User: The target is a bacterial YdhG-like domain-containing protein.

Target sequence: MADVFFNYIDGLEKDSHKTLCNQLIVLIDEHLTYTERKVWHGHPVWFIDGNPIVGFSKQKKGIRLMFWSGADFDEITLNVRGDKYKDASVFYESEDEIVHSDVQRWLEKAVDIQWDYKNLIKRKGKLERLN

Starting minibinder: MELTIEEIKELLRKAVKKSKEAIEEVIELMYEQLDYYEEKGQEEAIEELKELIARAQIFYQGDDDESKKRMLEYLDNN

Computed backbone of the complex, before any changes:
């Protein structure tokens, strides 16, 4: 398989995390019309026109699913975020914890609610709304 | 006051080990330094600083042990 995320998934220690991450890839690929996906700074990330939208990473607490603009989704379960930026996250330990309808809804919102991370450095750290 | 890339890396290394607030302060400092570099037309240093800013921002959003290790490894090797 020539999937760009294969080596990332293969490197995970827990089989439950491997299964979980493969399910996230299926859900994101199915419900997000992205322009590019790649391992970016060590983590799987999906982009729309160069703007990061959603990604996941293995962390100590489990697998973090993060939306770069998720703080504005009005979604209580996306509750981990920094004050400076608009990211929001949820942590999973196994695929059984994924609420598919929530993820689908988040992915739909992620298209219409985008902060302009692509140009963040050009604007000297001022994060502006794209849409 | 203008700082070298190596001075900025040392500040960032210390901030990574300290707190999220310290990282935020160094990011703001890096944007001020970017103005100095752009004013002088130091194109290679400008691109190096932009990369450092990008990585610091990603670490700031991650803020966990793996992200810290990745950031410190980058600083040690680059």
């Amino acid at each position: 398989m020539a999937d760009v995320f294969f080596n990332y998934i293969d490197g995970l220690e827990k089989d439950s995390h491997k299964t979980l991450c493969n399910q996230l890839i299926v859900l994101i690929d199915e419900h997000l019309t992205y322009t590019e996906r790649k391992v970016w700074h060590g983590h799987p990330v999906w982009f729309i026109d160069g703007n990061p939208i959603v990604g996941f990473s293995k962390q100590k607490k489990g697998i973090r699913l993060m939306f770069w603009s998720g703080a504005d989704f009005d979604e209580i379960t996306l509750n981990v975020r920094g004050d400076k930026y608009k990211d929001a996250s949820v942590f999973y330990e196994s695929e059984d914890e994924i609420v598919h309808s929530d993820v689908q809804r988040w992915l739909e919102k992620a298209v219409d609610i985008q902060w302009d991370y692509k140009n963040l450095i050009k604007r000297k750290g001022k994060l502006e709304r794209l849409n | 006051m203008e700082l070298t890339i190596e001075e900025i890396k040392e500040l960032l290394r210390k901030a990574v080990k300290k707190s999220k607030e310290a990282i935020e302060e160094v990011i703001e400092l890096m944007y001020e330094q970017l103005d100095y570099y752009e004013e002088k037309g130091q194109e290679e240093a400008i691109e190096e600083l932009k990369e450092l800013i990008a990585r610091a921002q990603i670490f700031y959003q991650g803020d966990d042990d793996e992200s810290k290790k990745r950031m410190l490894e980058y600083l040690d090797n680059n």

Expert: All structures and effects on binding discussed here are computed estimates, with no experimental test behind them.

User: What does A54S do to the binder?

Expert: It comes out about level with the starting design in the prediction. A54, in helix 3, only grazes the target's I121, whereas serine hydrogen-bonds to the target's H41. The binder's E24 also gains a salt bridge with the target's K84, but these additions bring no clear benefit. The starting design remains the incumbent.

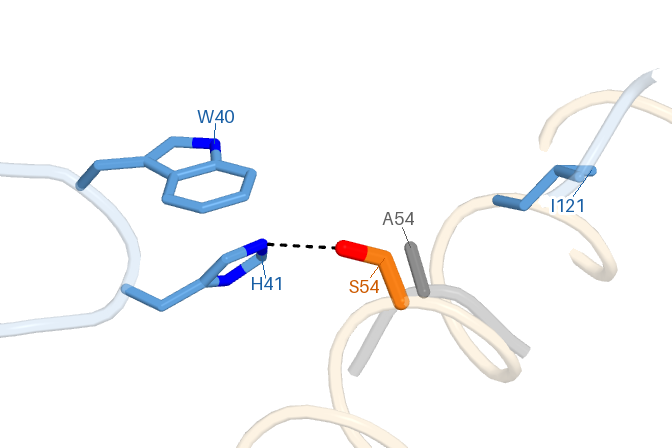
A54S near the target's W40, H41 and I121, with the old side chain gray, the new one orange and target residues blue. Only one of the repeated predictions is pictured each time, with dashes for its possible hydrogen bonds; the text follows the consensus of the predictions, so the two can differ.

User: And Q57W, in the same helix?

Expert: That is computed to be strongly unfavorable. Q57 hydrogen-bonds to the target's Y85 and rests against both Y85 and L120. With tryptophan, the binder has no reliable modeled placement, possibly because the large ring cannot fit that space.

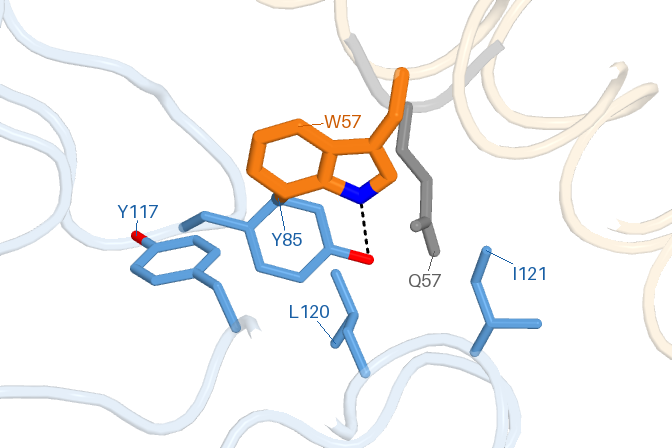
Q57W with the target's Y85, Y117, L120 and I121.

User: How does R70A fare?

Expert: It falls behind in the prediction. R70 reaches from helix 4 to the target's H41 and G42, while alanine, presumably too short, keeps no lasting contact. New hydrogen bonds from the binder's Y60 and Q61 to the target's D83 and W68, respectively, do not make up the difference.

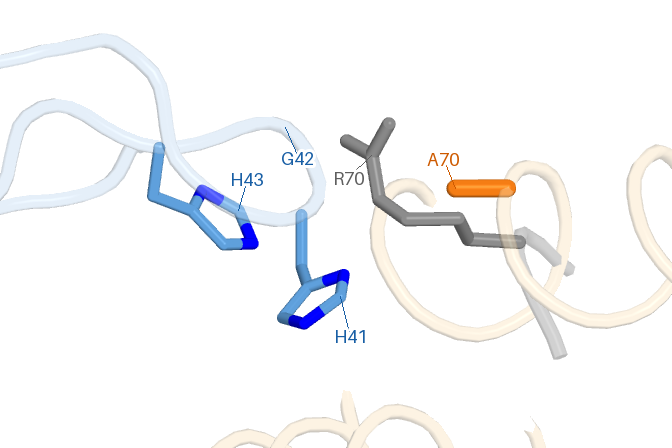
R70A beside the target's H41, G42 and H43.

User: What about Q61D?

Expert: This candidate comes out far behind in the prediction. Q61, in helix 3, lies against the target's Y85 and D87, hydrogen-bonds to D87, and makes a backbone hydrogen bond with the target's R64. Aspartate leaves the docking uncertain, and repulsion from the negatively charged D87 is a plausible cause.

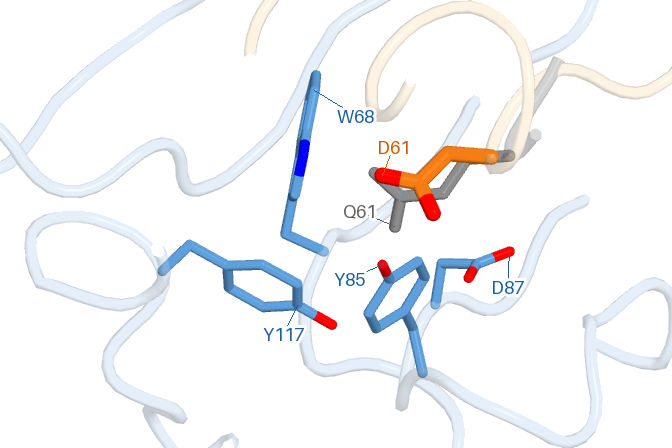
Q61D, overlaid on the earlier design's pose, with the target's W68, Y85, D87 and Y117.

User: What happens with E38K?

Expert: The computed effect is very unfavorable. E38, in helix 2, forms a salt bridge with the target's K124, and the lysine variant finds no dependable binding position. Reversing the charge probably turns an attraction into a repulsion.

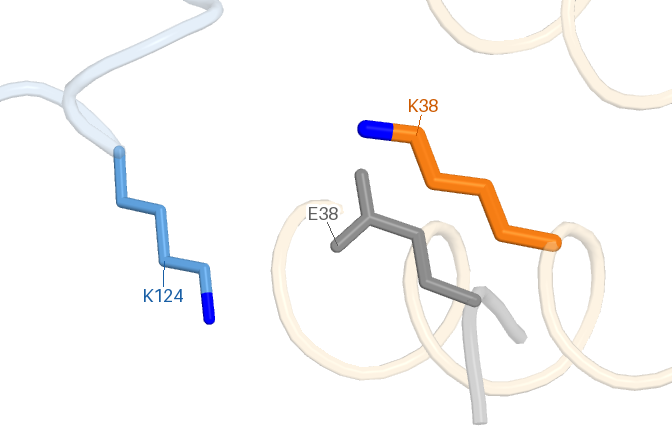
E38K and the target's K124.

User: Next, Y60W?

Expert: The prediction puts it far behind the incumbent. Y60, in helix 3, sits against the target's K84 and Y85. Tryptophan is also aromatic, yet the complex can no longer be modeled with confidence. Its extra bulk or the missing hydroxyl could be responsible.

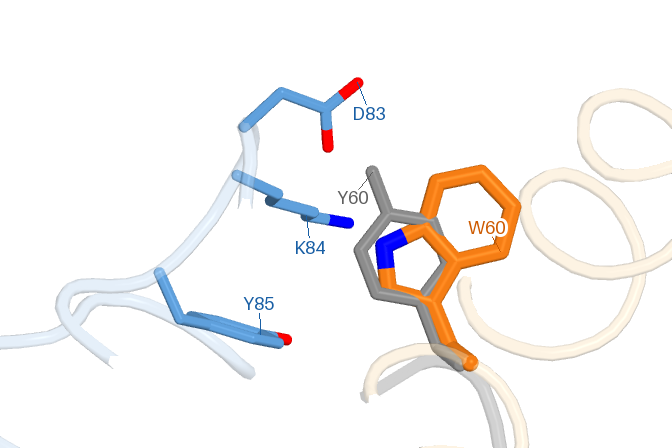
Y60W with the target's D83, K84 and Y85.

User: And Y31K?

Expert: It is computed to be highly unfavorable. Y31 extends from helix 2 to lie on the target's I121, K124 and G125. With lysine, no convincing arrangement emerges. Losing tyrosine's ring and hydroxyl while adding positive charge near K124 may explain that.

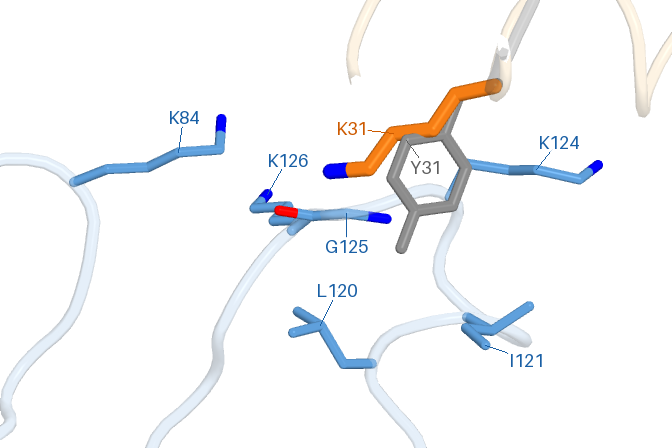
Y31K, superimposed on the earlier design's pose, near the target's K84, L120, I121, K124, G125 and K126.

User: How does Q61M compare?

Expert: It comes out ahead in the prediction and becomes the incumbent. Methionine gives up the hydrogen bond to the target's D87 but keeps the backbone bond with R64, and it nestles among the target's W68, Y85 and Y117. These aromatic rings appear to suit a flexible, nonpolar side chain better than glutamine or aspartate. The gain comes even though the binder's Q57 loses its hydrogen bond and packing with Y85.

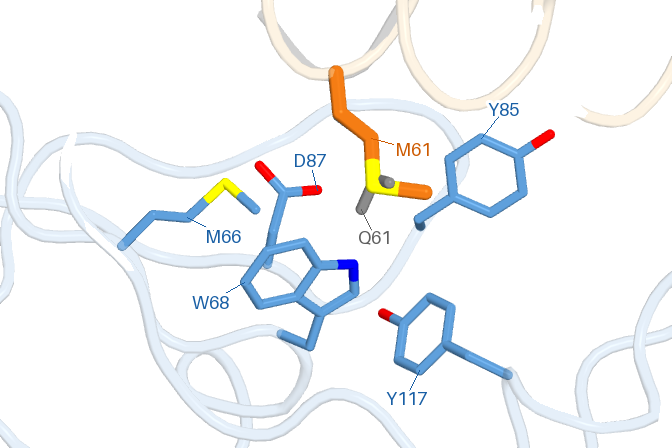
Q61M among the target's M66, W68, Y85, D87 and Y117.

User: What does I58F do on that background?

Expert: Its computed effect is neutral, so the incumbent stays. I58, in helix 3, touches the target's W40 and H41. Phenylalanine extends that contact to H43 and W68, and the binder's Y60 now meets the target's D83. Broader contact does not by itself improve predicted binding.

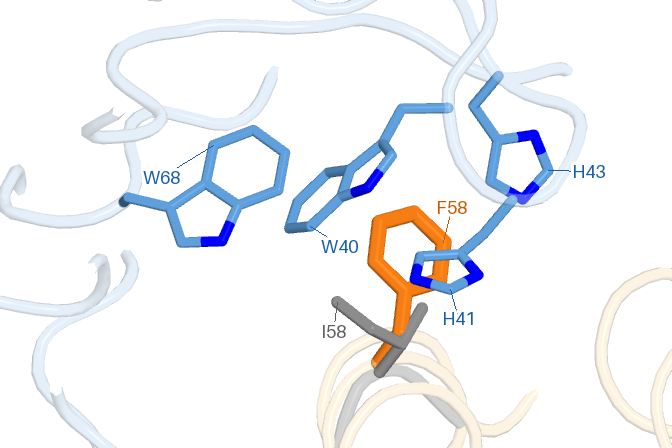
I58F with the target's W40, H41, H43 and W68.

User: What about Y31F?

Expert: That candidate lands far behind in the prediction. In the incumbent, Y31 hydrogen-bonds to the backbone of the target's G125. Phenylalanine preserves the packing on I121, K124 and G125 but lacks the hydroxyl for that bond, and the binder's R70 also slips off the target's H41. Together with Y31K, this suggests that a ring alone or a polar tip alone is not enough.

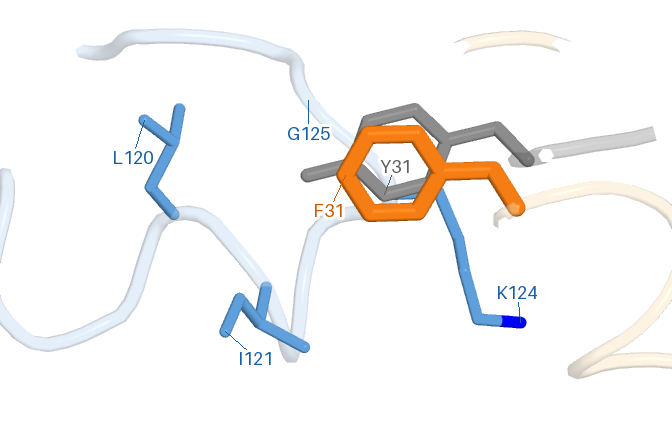
Y31F beside the target's L120, I121, K124 and G125.

User: And K17F?

Expert: The prediction is essentially unchanged. Neither lysine nor phenylalanine at this helix 1 position stays in touch with the target, which probably explains the indifference.

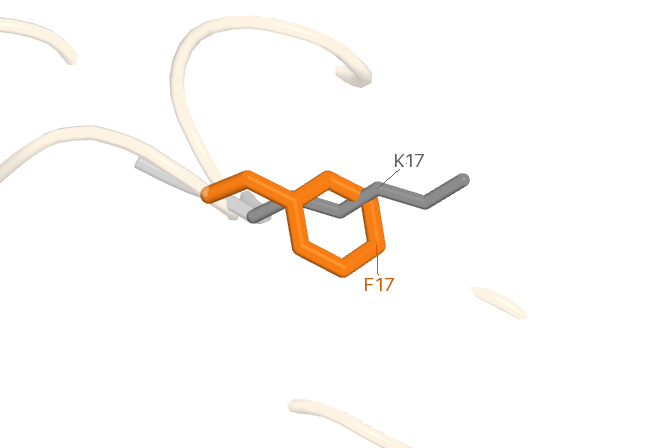
K17F, with no target residue close enough to be drawn.

User: How about K50I?

Expert: It is computed to be roughly neutral and is not kept. Lysine and isoleucine both lean on the target's I121 from helix 3. Lysine's hydrocarbon stem likely supplies the nonpolar contact already.

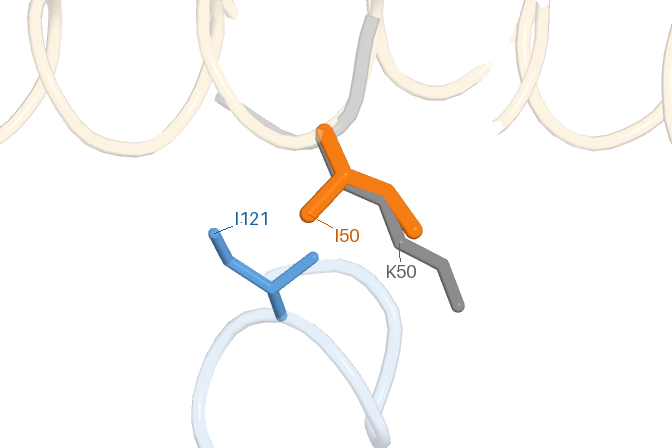
K50I against the target's I121.

User: What comes of I27L?

Expert: It is computed to be strongly unfavorable. Either residue only brushes the target's Y85, so the direct contact does not explain this. Elsewhere along helix 2, however, E24 loses its packing on the target's K84, L34 its packing on K124, and E38 its salt bridge with K124. The different branching may shift how the helix sits.

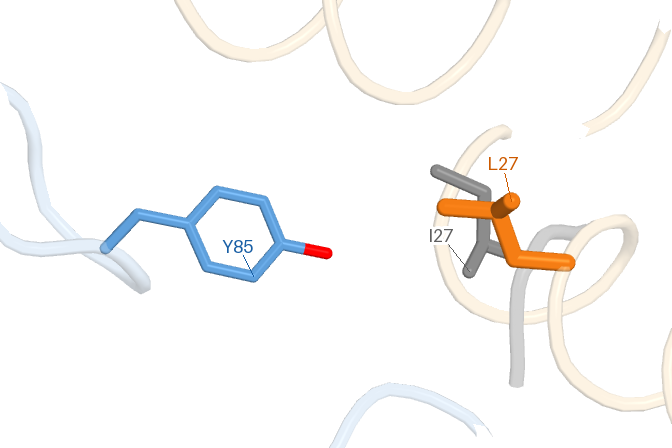
I27L near the target's Y85.

User: And Q57I?

Expert: This one comes out ahead in the prediction, making Q57I+Q61M the incumbent. With M61 present, Q57 packs only against the target's L120, whereas isoleucine reaches both L120 and Y85. The binder's Y60 gains contact with the target's D83, though R70 loses its packing on the target's H41. Given the tryptophan result, this spot seems to prefer a compact hydrophobic side chain.

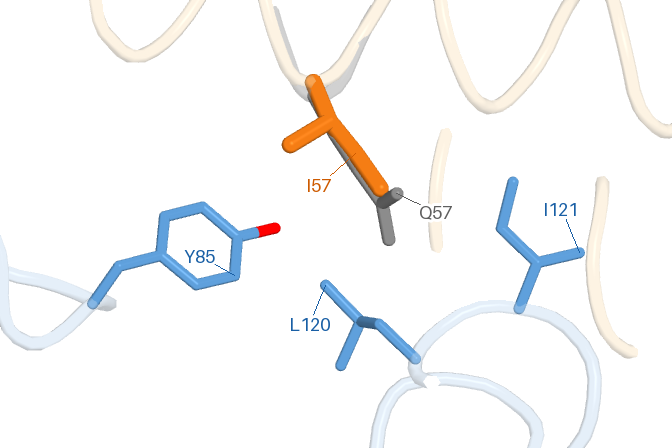
Q57I with the target's Y85, L120 and I121.

User: What does G62M do?

Expert: It is computed to be favorable and is carried into the incumbent. G62, in helix 3, makes only glancing contact with the target's Q59 and R64. M62 forms backbone hydrogen bonds with both and lays its side chain on the target's H43. The binder's M61 and R70 regain contact with the target's Y117 and H41, respectively, while the binder's R55 leaves H41. Methionine may fill unused space and also steady the helix, since glycine is a poor helix former.

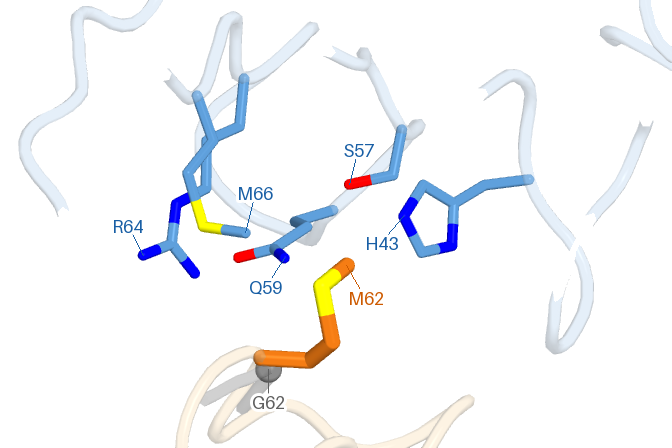
G62M with the target's H43, S57, Q59, R64 and M66.

User: How does E24D fare?

Expert: It draws level in the prediction, and the incumbent stands. E24, in helix 2, rests on the target's K84 but lies near the like-charged D83. The shorter aspartate keeps the packing, avoids that close approach and forms a salt bridge with K84. The contacts do not explain why this brings no gain.

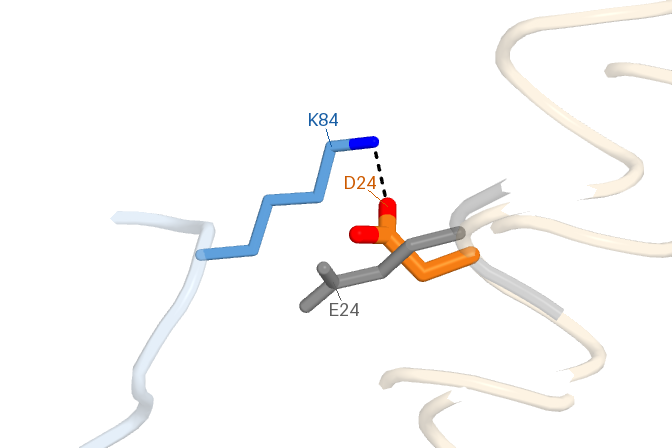
E24D beside the target's K84.

User: Which design is best overall?

Expert: Q57I+Q61M+G62M comes out far ahead of the starting design in the prediction, with a confidently modeled interface.

Its sequence: MELTIEEIKELLRKAVKKSKEAIEEVIELMYEQLDYYEEKGQEEAIEELKELIARAIIFYMMDDDESKKRMLEYLDNN

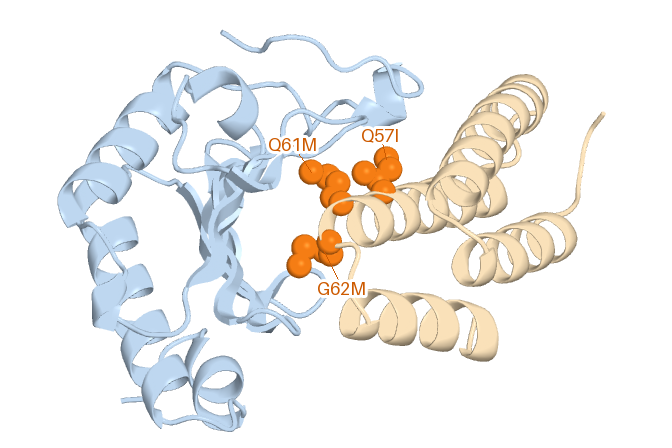
The final complex, with the target pale blue, the binder pale orange and the side chains that differ from the start as orange spheres.

User: What does this target want from a binder?

Expert: The predictions favor nonpolar side chains of moderate size on helix 3: I57 against the target's Y85 and L120, M61 among its W68, Y85 and Y117, and M62 on its H43. They also favor keeping the binder's Y60 against the target's D83, K84 and Y85, and the long R70 against its H41 and G42.

On helix 2, they favor Y31, whose ring covers the target's I121 and K124 and whose hydroxyl bonds to the G125 backbone. They also favor an acidic residue at 38, which joins the binder's D35 in pairing with K124.

The computed results argue against tryptophan at binder positions 57 or 60, aspartate at 61, lysine at 38, lysine or phenylalanine at 31, alanine at 70 and leucine at 27. Positions 17, 24, 50, 54 and 58 tolerate the mutations tried, with no predicted gain.